# Nanobody design against a Rhizobium DUF6894 domain-containing protein

The target is a DUF6894 domain-containing protein from Rhizobium.

Target sequence: MKRYFFHVRNGPIFFQDLEGSIVKDLEAAIDEAQRSVKEIVADSTASGKPIGGQQFEIVDEAGIVWAIIQFKAFIPHSGAEALEWI

Starting nanobody, numbered sequentially along the chain rather than by an antibody scheme: QVQLVESGGGLVQAGGSLRLACIASGRTLDNYVIAWFRQAPGKEREFVAAILWRRSLRYYGESVKGRFTISRDNAKNTVYLQMNRLKPEDTAVYFCAADRLGGISEEELSEAEFWGQGTQVTVSS

Structure prediction before any mutation:
Amino acid sequence: MKRYFFHVRNGPIFFQDLEGSIVKDLEAAIDEAQRSVKEIVADSTASGKPIGGQQFEIVDEAGIVWAIIQFKAFIPHSGAEALEWI
Amino acid sequence: QVQLVESGGGLVQAGGSLRLACIASGRTLDNYVIAWFRQAPGKEREFVAAILWRRSLRYYGESVKGRFTISRDNAKNTVYLQMNRLKPEDTAVYFCAADRLGGISEEELSEAEFWGQGTQVTVSS
Repeated sequence: MKRYFFHVRNGPIFFQDLEGSIVKDLEAAIDEAQRSVKEIVADSTASGKPIGGQQFEIVDEAGIVWAIIQFKAFIPHSGAEALEWI
Repeated sequence: QVQLVESGGGLVQAGGSLRLACIASGRTLDNYVIAWFRQAPGKEREFVAAILWRRSLRYYGESVKGRFTISRDNAKNTVYLQMNRLKPEDTAVYFCAADRLGGISEEELSEAEFWGQGTQVTVSS
């Protein structure tokens, strides 16, 4: 079990996850973030709101960024995951 | 449809504390950003703080970092702004605003979909 932080960045705007979540491993953290993004994108699409340049940044307790998940990659027509390993 | 009602404004001496509440109704806020803005007379509206409801992710304006804390209470569908070490410069009307996470940048937070009517905060020296 490890603690990961799920920050959301949109350019200069940076929403910090101050609490973090305890998950099994990095793969579980990525799965959770991807599920969240799918829900956010679906909700925005249903509301007619465009998806901007938002991304999740998955960070460990040492402040190391392990993954970046771009919201735009989950728009239905994109066809590809925007997972970036760091 | 989201309706927002602010409360908790008032008069306080410099160095004091005040807690604002933003009560939301009409639906769940799971995918919303709830933000506080403030506007002093003759000044442009200023971003104060924001919270993403789903994960309690927080973002603070530079002028309030370390003094203000934003939080939420799911059971009451309420977002709080705890304001500590208040200064006369914090005097303003404080507005609660809500918009969906997916389409908002800092420049577009002022164009939020839903707004409260505001609550006056006055900090005397």

Every structure and every effect on binding described here comes from computational prediction, not from measurement.

## CDR2 against the target's strands and helix

Design 1 makes Arg55Lys/Leu57Val in the nanobody's CDR2. Arg55 lies against target Phe6, forms a salt bridge with Glu32 and hydrogen-bonds to Ser21, while Leu57 covers target Val8, Phe15, Gln16 and Asp17. Computed binding goes down, and the starting sequence remains the parent, the best design so far. The variant cannot be placed reliably on the target, so there are no new contacts to interpret. Keeping the charge at 55 and the hydrophobicity at 57 is apparently not enough, though either mutation could be responsible.

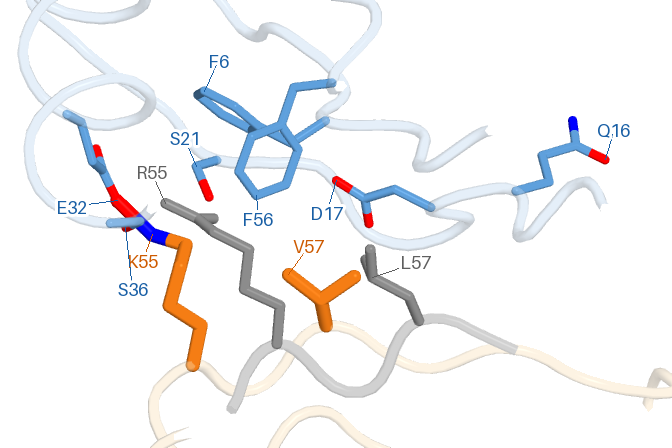
Arg55Lys/Leu57Val near target Phe6, Gln16, Asp17 and Glu32, with old side chains in gray, new ones in orange and target residues in blue. Dashes in these pictures mark polar contacts in a single prediction; the text goes by what most predictions agree on, which may be fewer bonds.

Design 2 is Arg55Phe/Arg58Thr. Arg55 has the contacts just described, and Arg58 pairs its backbone with that of target Gln16 while forming a salt bridge with Glu19. The pair is predicted to be beneficial, and this becomes the parent. Phe55 settles against target Ser36, Ile40 and Phe56, and Thr58 keeps the backbone hydrogen bond. Nearby, binder Leu52 picks up target Val8 and Phe15. The design improves despite giving up the salt bridges, which suggests that burying a ring between helix and strand is worth more here than pairing charges. The contribution of Thr58 cannot be separated out.

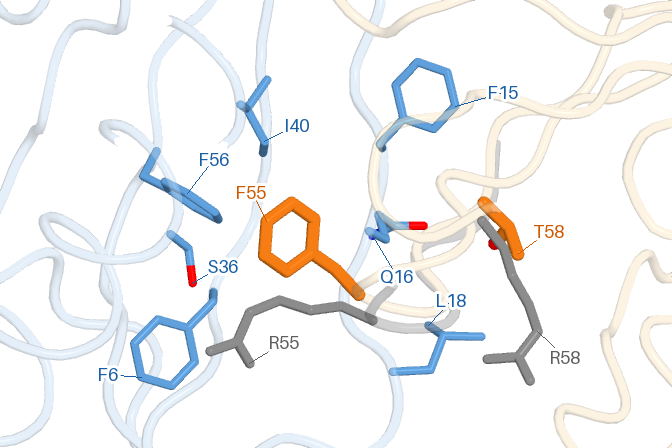
Arg55Phe/Arg58Thr with target Phe6, Gln16, Ser36, Ile40 and Phe56.

## CDR3 around target Ile40 and Gln54

Design 3 introduces Arg100Asn/Leu101Ala/Ile104Leu. In the parent, Arg100 rests against target Ser47 and Lys49, Leu101 touches Ile40 and hydrogen-bonds through its backbone to Gln54, and Ile104 meets target Asn10, Phe15 and Gln54. Computed binding goes up sharply, and all three mutations are carried forward.

Asn100 now hydrogen-bonds to target Ser44, Ala101 keeps the contacts leucine made, and Leu104 stays against target Phe15 and Gln54. Over in CDR2, Phe55 trades target Ile40 for Phe6 and Glu32. Smaller side chains may let CDR3 seat more comfortably, and taking an arginine away from target Lys49 may relieve repulsion, but no single mutation can take the credit.

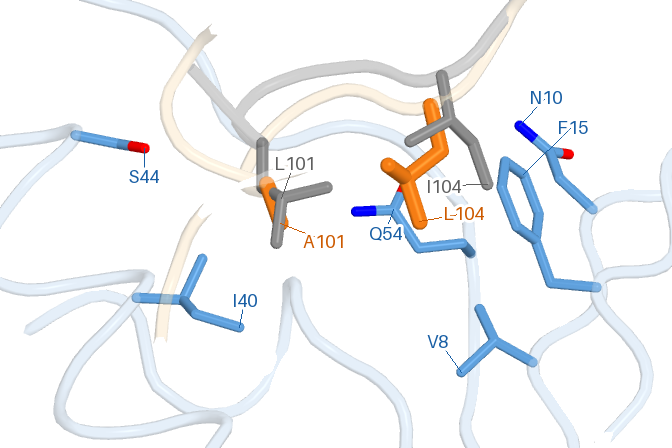
Ile104Leu and Leu101Ala with target Asn10, Phe15, Ile40, Ser44 and Gln54.

## Binder positions 54 to 59 and CDR3 neighbors

Design 4 carries Arg54Ser alone. Arg54 runs past target Ser36 to form a salt bridge with Glu39, although it also comes close to the like charge of target Arg35. The mutation is predicted to be strongly deleterious and is dropped. Ser54 makes no consistent contact with the target. The reach and charge of arginine probably anchor CDR2 to the helix, and they seem to outweigh any repulsion from Arg35.

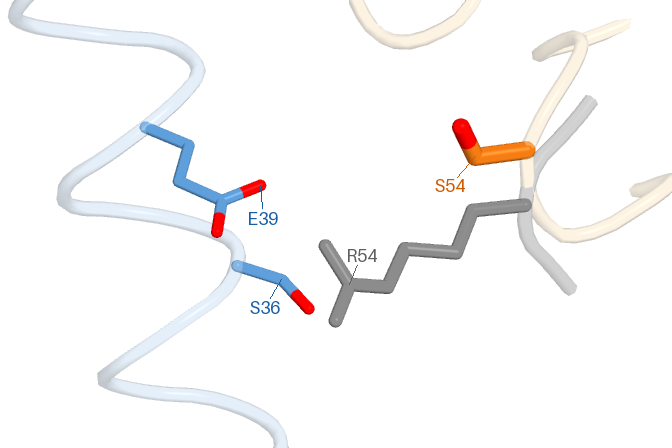
Arg54Ser beside target Ser36 and Glu39.

In design 5 the mutations are Phe55Thr/Ser105Thr. Phe55 sits among target Phe6, Glu32 and Phe56, whereas Ser105 only grazes target Ile13. Computed binding falls steeply, so the parent stands. Thr55 has no lasting hold on the target, and Thr105 remains peripheral, now brushing target Asn10. The lost ring is the likelier cause, since threonine is too short to fill the same space.

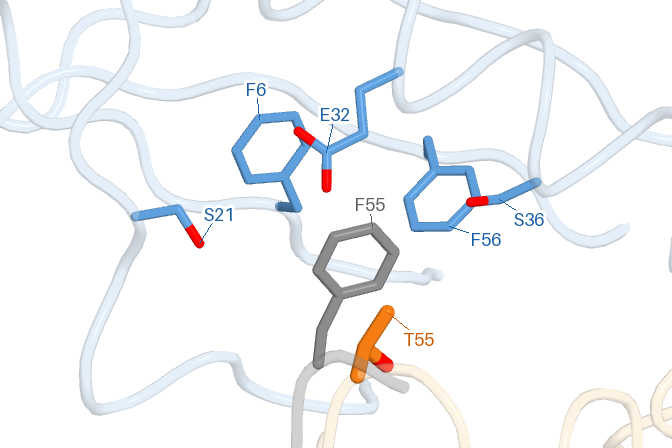
Phe55Thr with target Phe6, Glu32, Ser36 and Phe56.

Design 6 combines Phe55Asp/Gly102Gln/Gly103Ser. Besides the same Phe55 contacts, this involves the backbone of Gly102, which hydrogen-bonds to target Gly52 and Gln54, and Gly103, which lightly touches those residues. The combination is predicted to diminish binding greatly and is discarded. No dependable binding mode emerges. Aspartate would put a negative charge beside target Glu32 and the aromatic rings, and replacing the glycines could strain or crowd CDR3. Any of these could contribute.

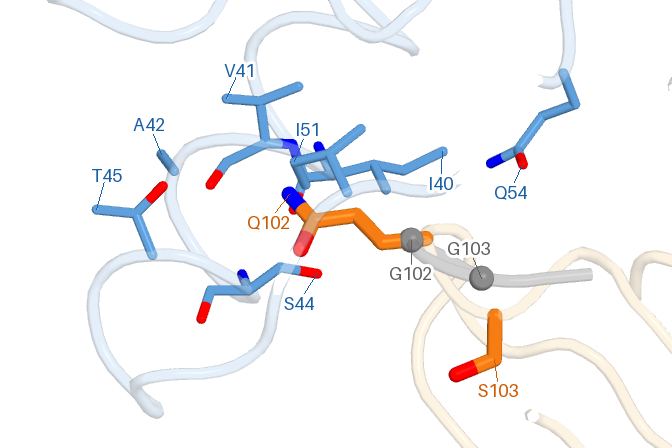
Gly102Gln and Gly103Ser, laid onto the parent's pose, with target Ile40, Ser44, Ile51 and Gln54.

Design 7 is the single mutation Leu57Pro. Leu57 at this stage spreads across target Phe6, Val8, Phe15, Gln16 and Asp17. Proline is predicted to boost binding, making this the new parent. Pro57 keeps only the stretch from target Phe15 to Asp17, but its neighbors gain: binder Leu52 reaches target Phe56, Phe55 adds target Ala33, and Arg54 is no longer close to target Arg35. Proline restricts the backbone, and it may hold CDR2 in a shape that fits the site. A residue can thus touch less of the target and still improve the predicted interface.

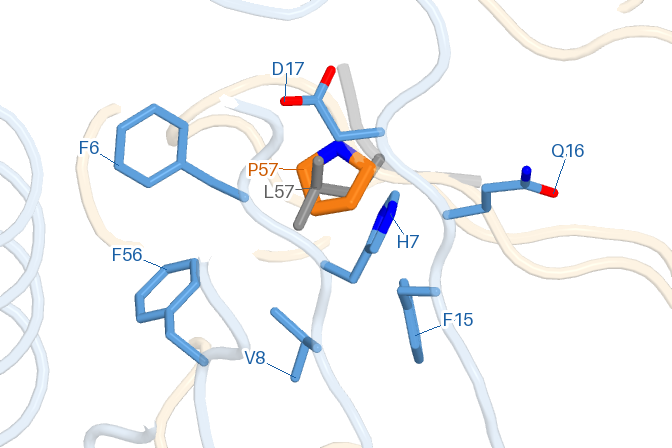
Leu57Pro with target Phe6, Val8, Phe15, Gln16 and Asp17.

Design 8 brings together Phe55Leu/Thr58Asn/Gly102Gln. Phe55 now contacts target Phe6, Glu32, Ala33 and Phe56. Thr58 hydrogen-bonds to the backbone of target Gln16, and the Gly102 backbone bonds to target Ser44, Gly52 and Gln54. The predicted effect is strongly deleterious, and none of the mutations is kept. The position of the nanobody becomes uncertain. Leucine may be a poor stand-in for a flat ring, but this design shares Gly102Gln with design 6, so position 55 cannot be singled out.

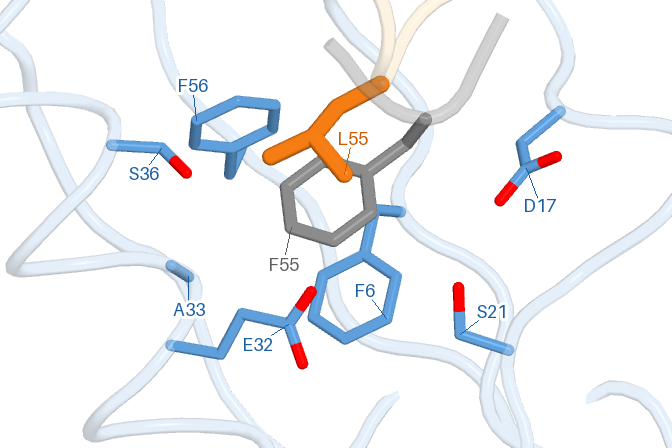
Phe55Leu with target Phe6, Glu32, Ala33 and Phe56.

Design 9 makes Tyr59Phe, removing the hydroxyl from a ring that lies along target Ile13, Phe14 and Phe15. The change is predicted to be neutral and is not adopted. Phe59 covers the same stretch of strand, so the ring appears to do the work, with little help from the hydroxyl.

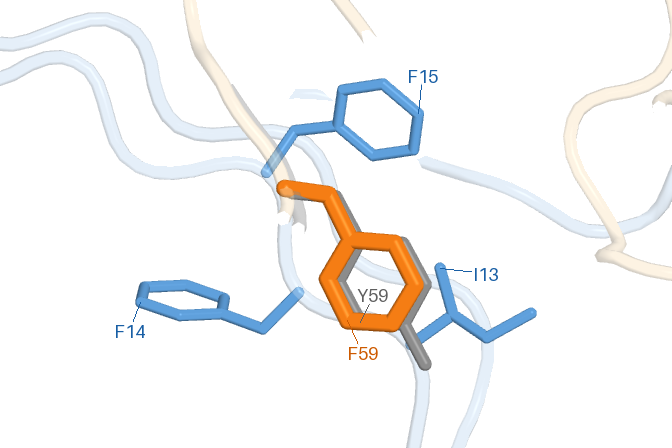
Tyr59Phe along target Ile13, Phe14 and Phe15.

## CDR1 and CDR3 at the target's helix and loop

Design 10 makes the equivalent swap in CDR1, Tyr32Phe, at a residue that only skims target Asp43. Computed binding is essentially unchanged, and the parent stays. Phe32 is just as marginal. A salt bridge appears between binder Arg27 and target Asp43 without a net gain, perhaps because exposed charge pairs compete with water.

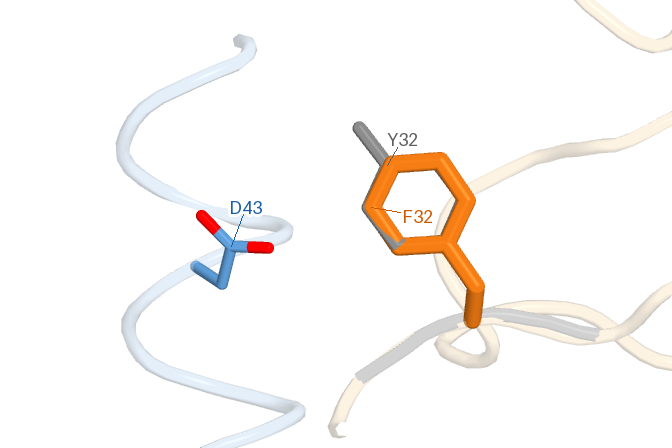
Tyr32Phe near target Asp43.

Design 11 enlarges two residues with Val33Met/Gly103Phe. Val33 has only slight contact with target Phe15, as does Gly103 with target Gly52 and Gln54. Together they are predicted to be neutral, and neither is retained. Met33 still hardly reaches Phe15, but Phe103 lies against target Pro50 and Gly52, and the Leu104 backbone gains hydrogen bonds to target Asn10 and Gln54. Meanwhile binder Leu52 loses target Phe56, and Tyr59 loses target Phe14. There is evidently room for a ring at 103, but gains in CDR3 may be offset in CDR2.

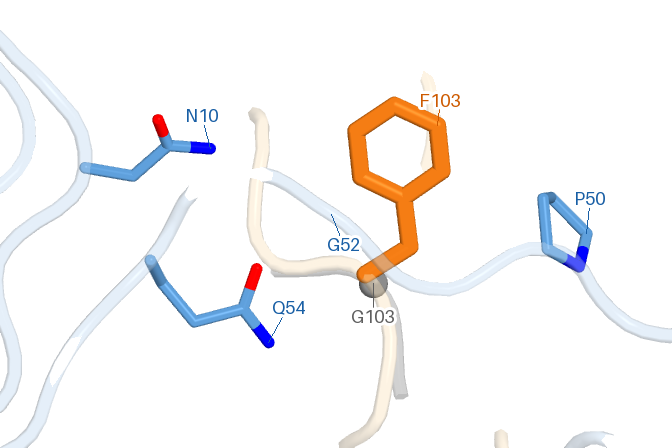
Gly103Phe with target Asn10, Pro50, Gly52 and Gln54.

Design 12 is Asn31Arg, at a CDR1 residue resting against target Glu39, Ile40 and Asp43. Computed binding holds level, so Asn31 stays. Arg31 touches the same residues and forms no salt bridge with either acid. Placing a positive charge near an acidic patch seems to achieve little unless the geometry allows pairing.

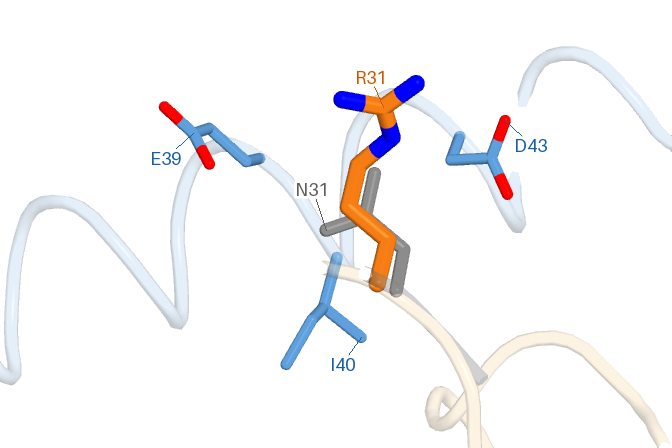
Asn31Arg with target Glu39, Ile40 and Asp43.

Design 13 makes Leu109Ile/Glu113Asp in CDR3. Leu109 is at the fringe of target Phe15, and Glu113 forms a salt bridge with target Lys49. The predicted effect is neutral, leaving the parent in place. Ile109 stays at the fringe, and the shorter Asp113 still reaches Lys49. The Arg27 bridge to target Asp43 appears again, while Ala101 loses its backbone bond to target Gln54. The flexible lysine can probably adapt to either acid.

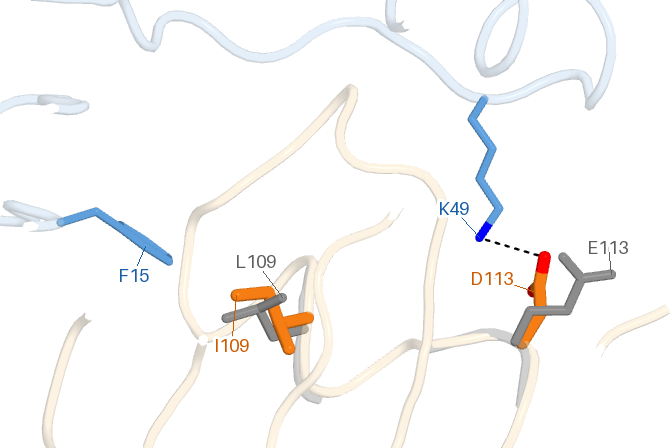
Glu113Asp and Leu109Ile with target Lys49 and Phe15.

Design 14 is Gly102Met by itself, at the glycine whose backbone bonds to target Ser44, Gly52 and Gln54. It is predicted to diminish binding and is set aside. Met102 finds plenty to touch, namely target Ile40, Ser44, Ile51 and Phe71, but of its backbone bonds only that to Gln54 survives. Binder Ala101 also loses its bond to Gln54, Glu113 its bridge to target Lys49, and Tyr59 its contact with target Phe14. Making room for the side chain seems to displace the loop, at a cost the added hydrophobic contact does not repay. This may also bear on the Gly102Gln designs.

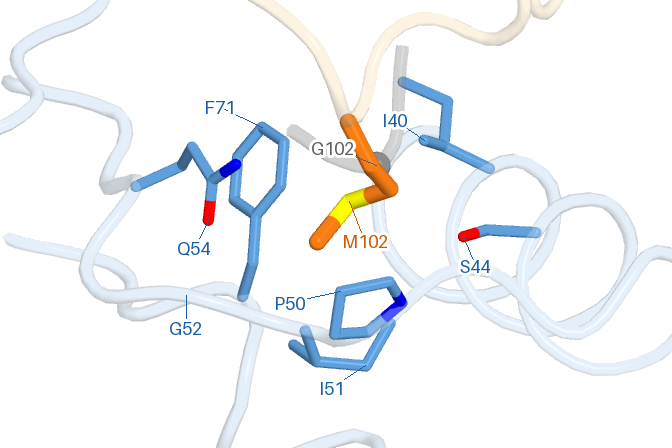
Gly102Met among target Ile40, Ser44, Ile51, Gln54 and Phe71.

## The surface around target Phe6, Phe15 and Phe56

Design 15 introduces the polar pair Pro57Asn/Leu104Gln. Pro57 lies over target Phe15, Gln16 and Asp17, and Leu104 against target Phe15 and Gln54. Computed binding drops markedly, and the parent is kept. On paper the new contacts look reasonable: Asn57 hydrogen-bonds to the backbone of target Phe6 and Phe15, and Gln104 has the same neighbors as leucine. However, binder Leu52 shifts from target Phe56 to Val8 and Phe15, Phe55 loses target Ala33, and Thr58 loses part of its hydrogen bonding to target Gln16. Losing proline's rigidity and burying amides against Phe15 are both plausible costs.

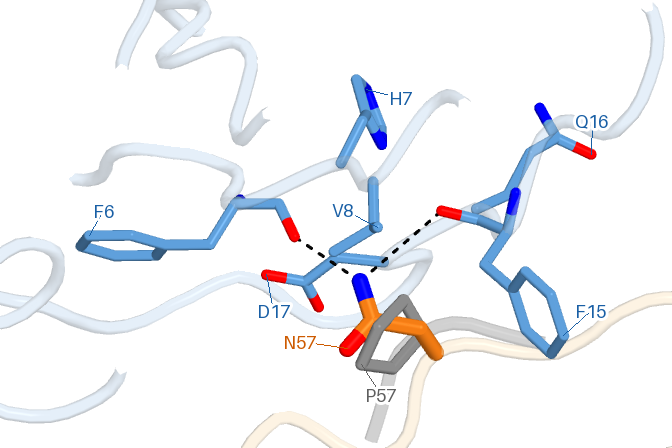
Pro57Asn with target Phe6, Phe15, Gln16 and Asp17.

Design 16 makes Phe55Trp, enlarging the ring that sits among target Phe6, Glu32, Ala33 and Phe56. This is predicted to be neutral, and phenylalanine stays. Trp55 keeps those contacts and adds target Ser36. Binder Asn100 gains target Ile40, but Asn31 loses target Glu39 and Asp43, and Leu52 exchanges target Phe56 for Phe15. The site appears to accept either aromatic residue, with the extra size bringing rearrangement and no net benefit.

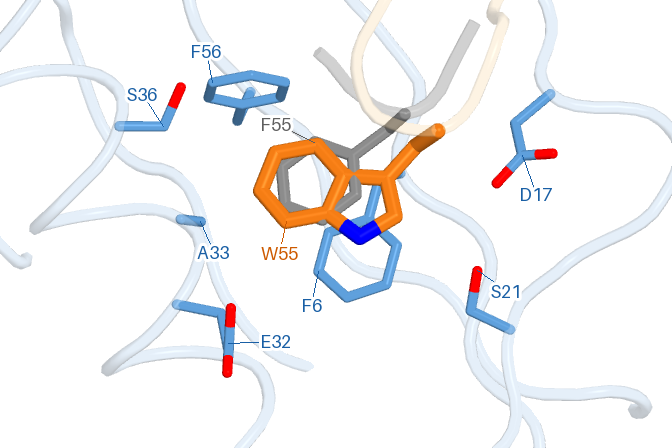
Phe55Trp with target Phe6, Glu32, Ala33, Ser36 and Phe56.

Design 17 is Ala50Asn/Phe55Gly/Gly102Ala. Ala50 touches target Phe15, Phe55 occupies its site by target Phe6 and Phe56, and Gly102 makes its backbone bonds to target Ser44, Gly52 and Gln54. The set is predicted to be strongly deleterious and is not carried forward. The complex is too uncertain for contacts to be read. Removing the ring, putting an amide against Phe15 and adding a methyl at 102 could each do harm, and their shares are unknown.

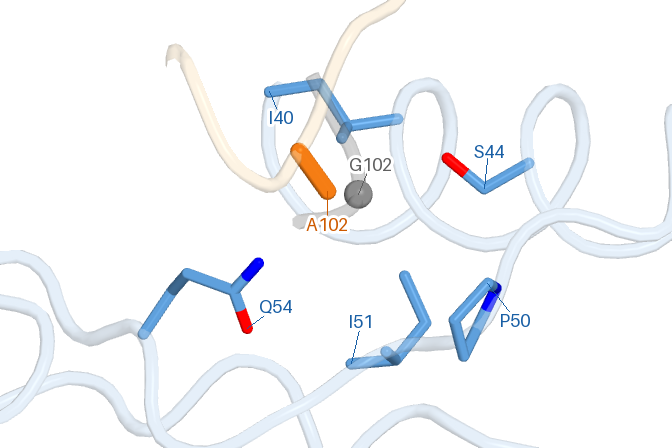
Gly102Ala with target Ile40, Ser44, Ile51 and Gln54.

## What this target wants from a binder

The best design overall is design 7, which carries Arg55Phe/Leu57Pro/Arg58Thr/Arg100Asn/Leu101Ala/Ile104Leu. Its interface is modelled with confidence, and its predicted binding is much better than that of the starting nanobody.

Its sequence is: QVQLVESGGGLVQAGGSLRLACIASGRTLDNYVIAWFRQAPGKEREFVAAILWRFSPTYYGESVKGRFTISRDNAKNTVYLQMNRLKPEDTAVYFCAADNAGGLSEEELSEAEFWGQGTQVTVSS

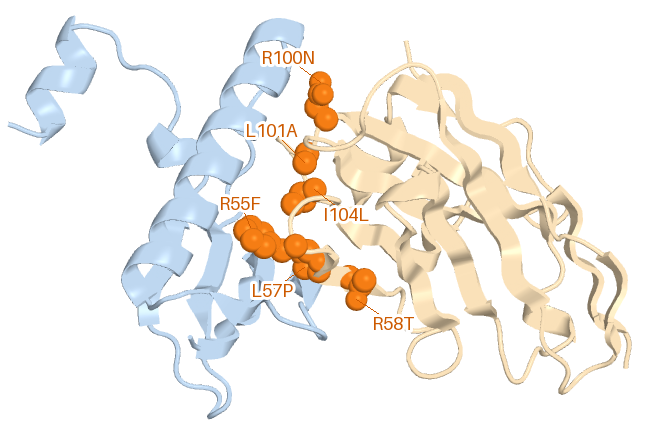
The whole final complex, with the target in pale blue, the binder in pale orange and side chains that differ from the start as orange spheres.

In CDR2, the predictions favor an aromatic residue at binder position 55, phenylalanine or tryptophan, against target Phe6 and Phe56. They favor arginine at 54 to pair with target Glu39, and proline over leucine at 57. Position 58 pairs its backbone with target Gln16, and at 59 either tyrosine or phenylalanine serves along target Ile13 to Phe15.

In CDR3, they favor Asn100, Ala101 and Leu104 as a set, with glycine at 102 so that the backbone can bond to target Ser44, Gly52 and Gln54. Either acid at 113 pairs with target Lys49. The substitutions tried at binder positions 31, 32, 33, 103 and 109 leave computed binding about where it was.

The clearest things to avoid are shortening Arg54 to serine and putting a bulky side chain at 102, since each lowers predicted binding on its own. Designs that replace Phe55 with a nonaromatic residue, or put polar residues against target Phe15, also fare badly in the predictions, although those mutations always come with others.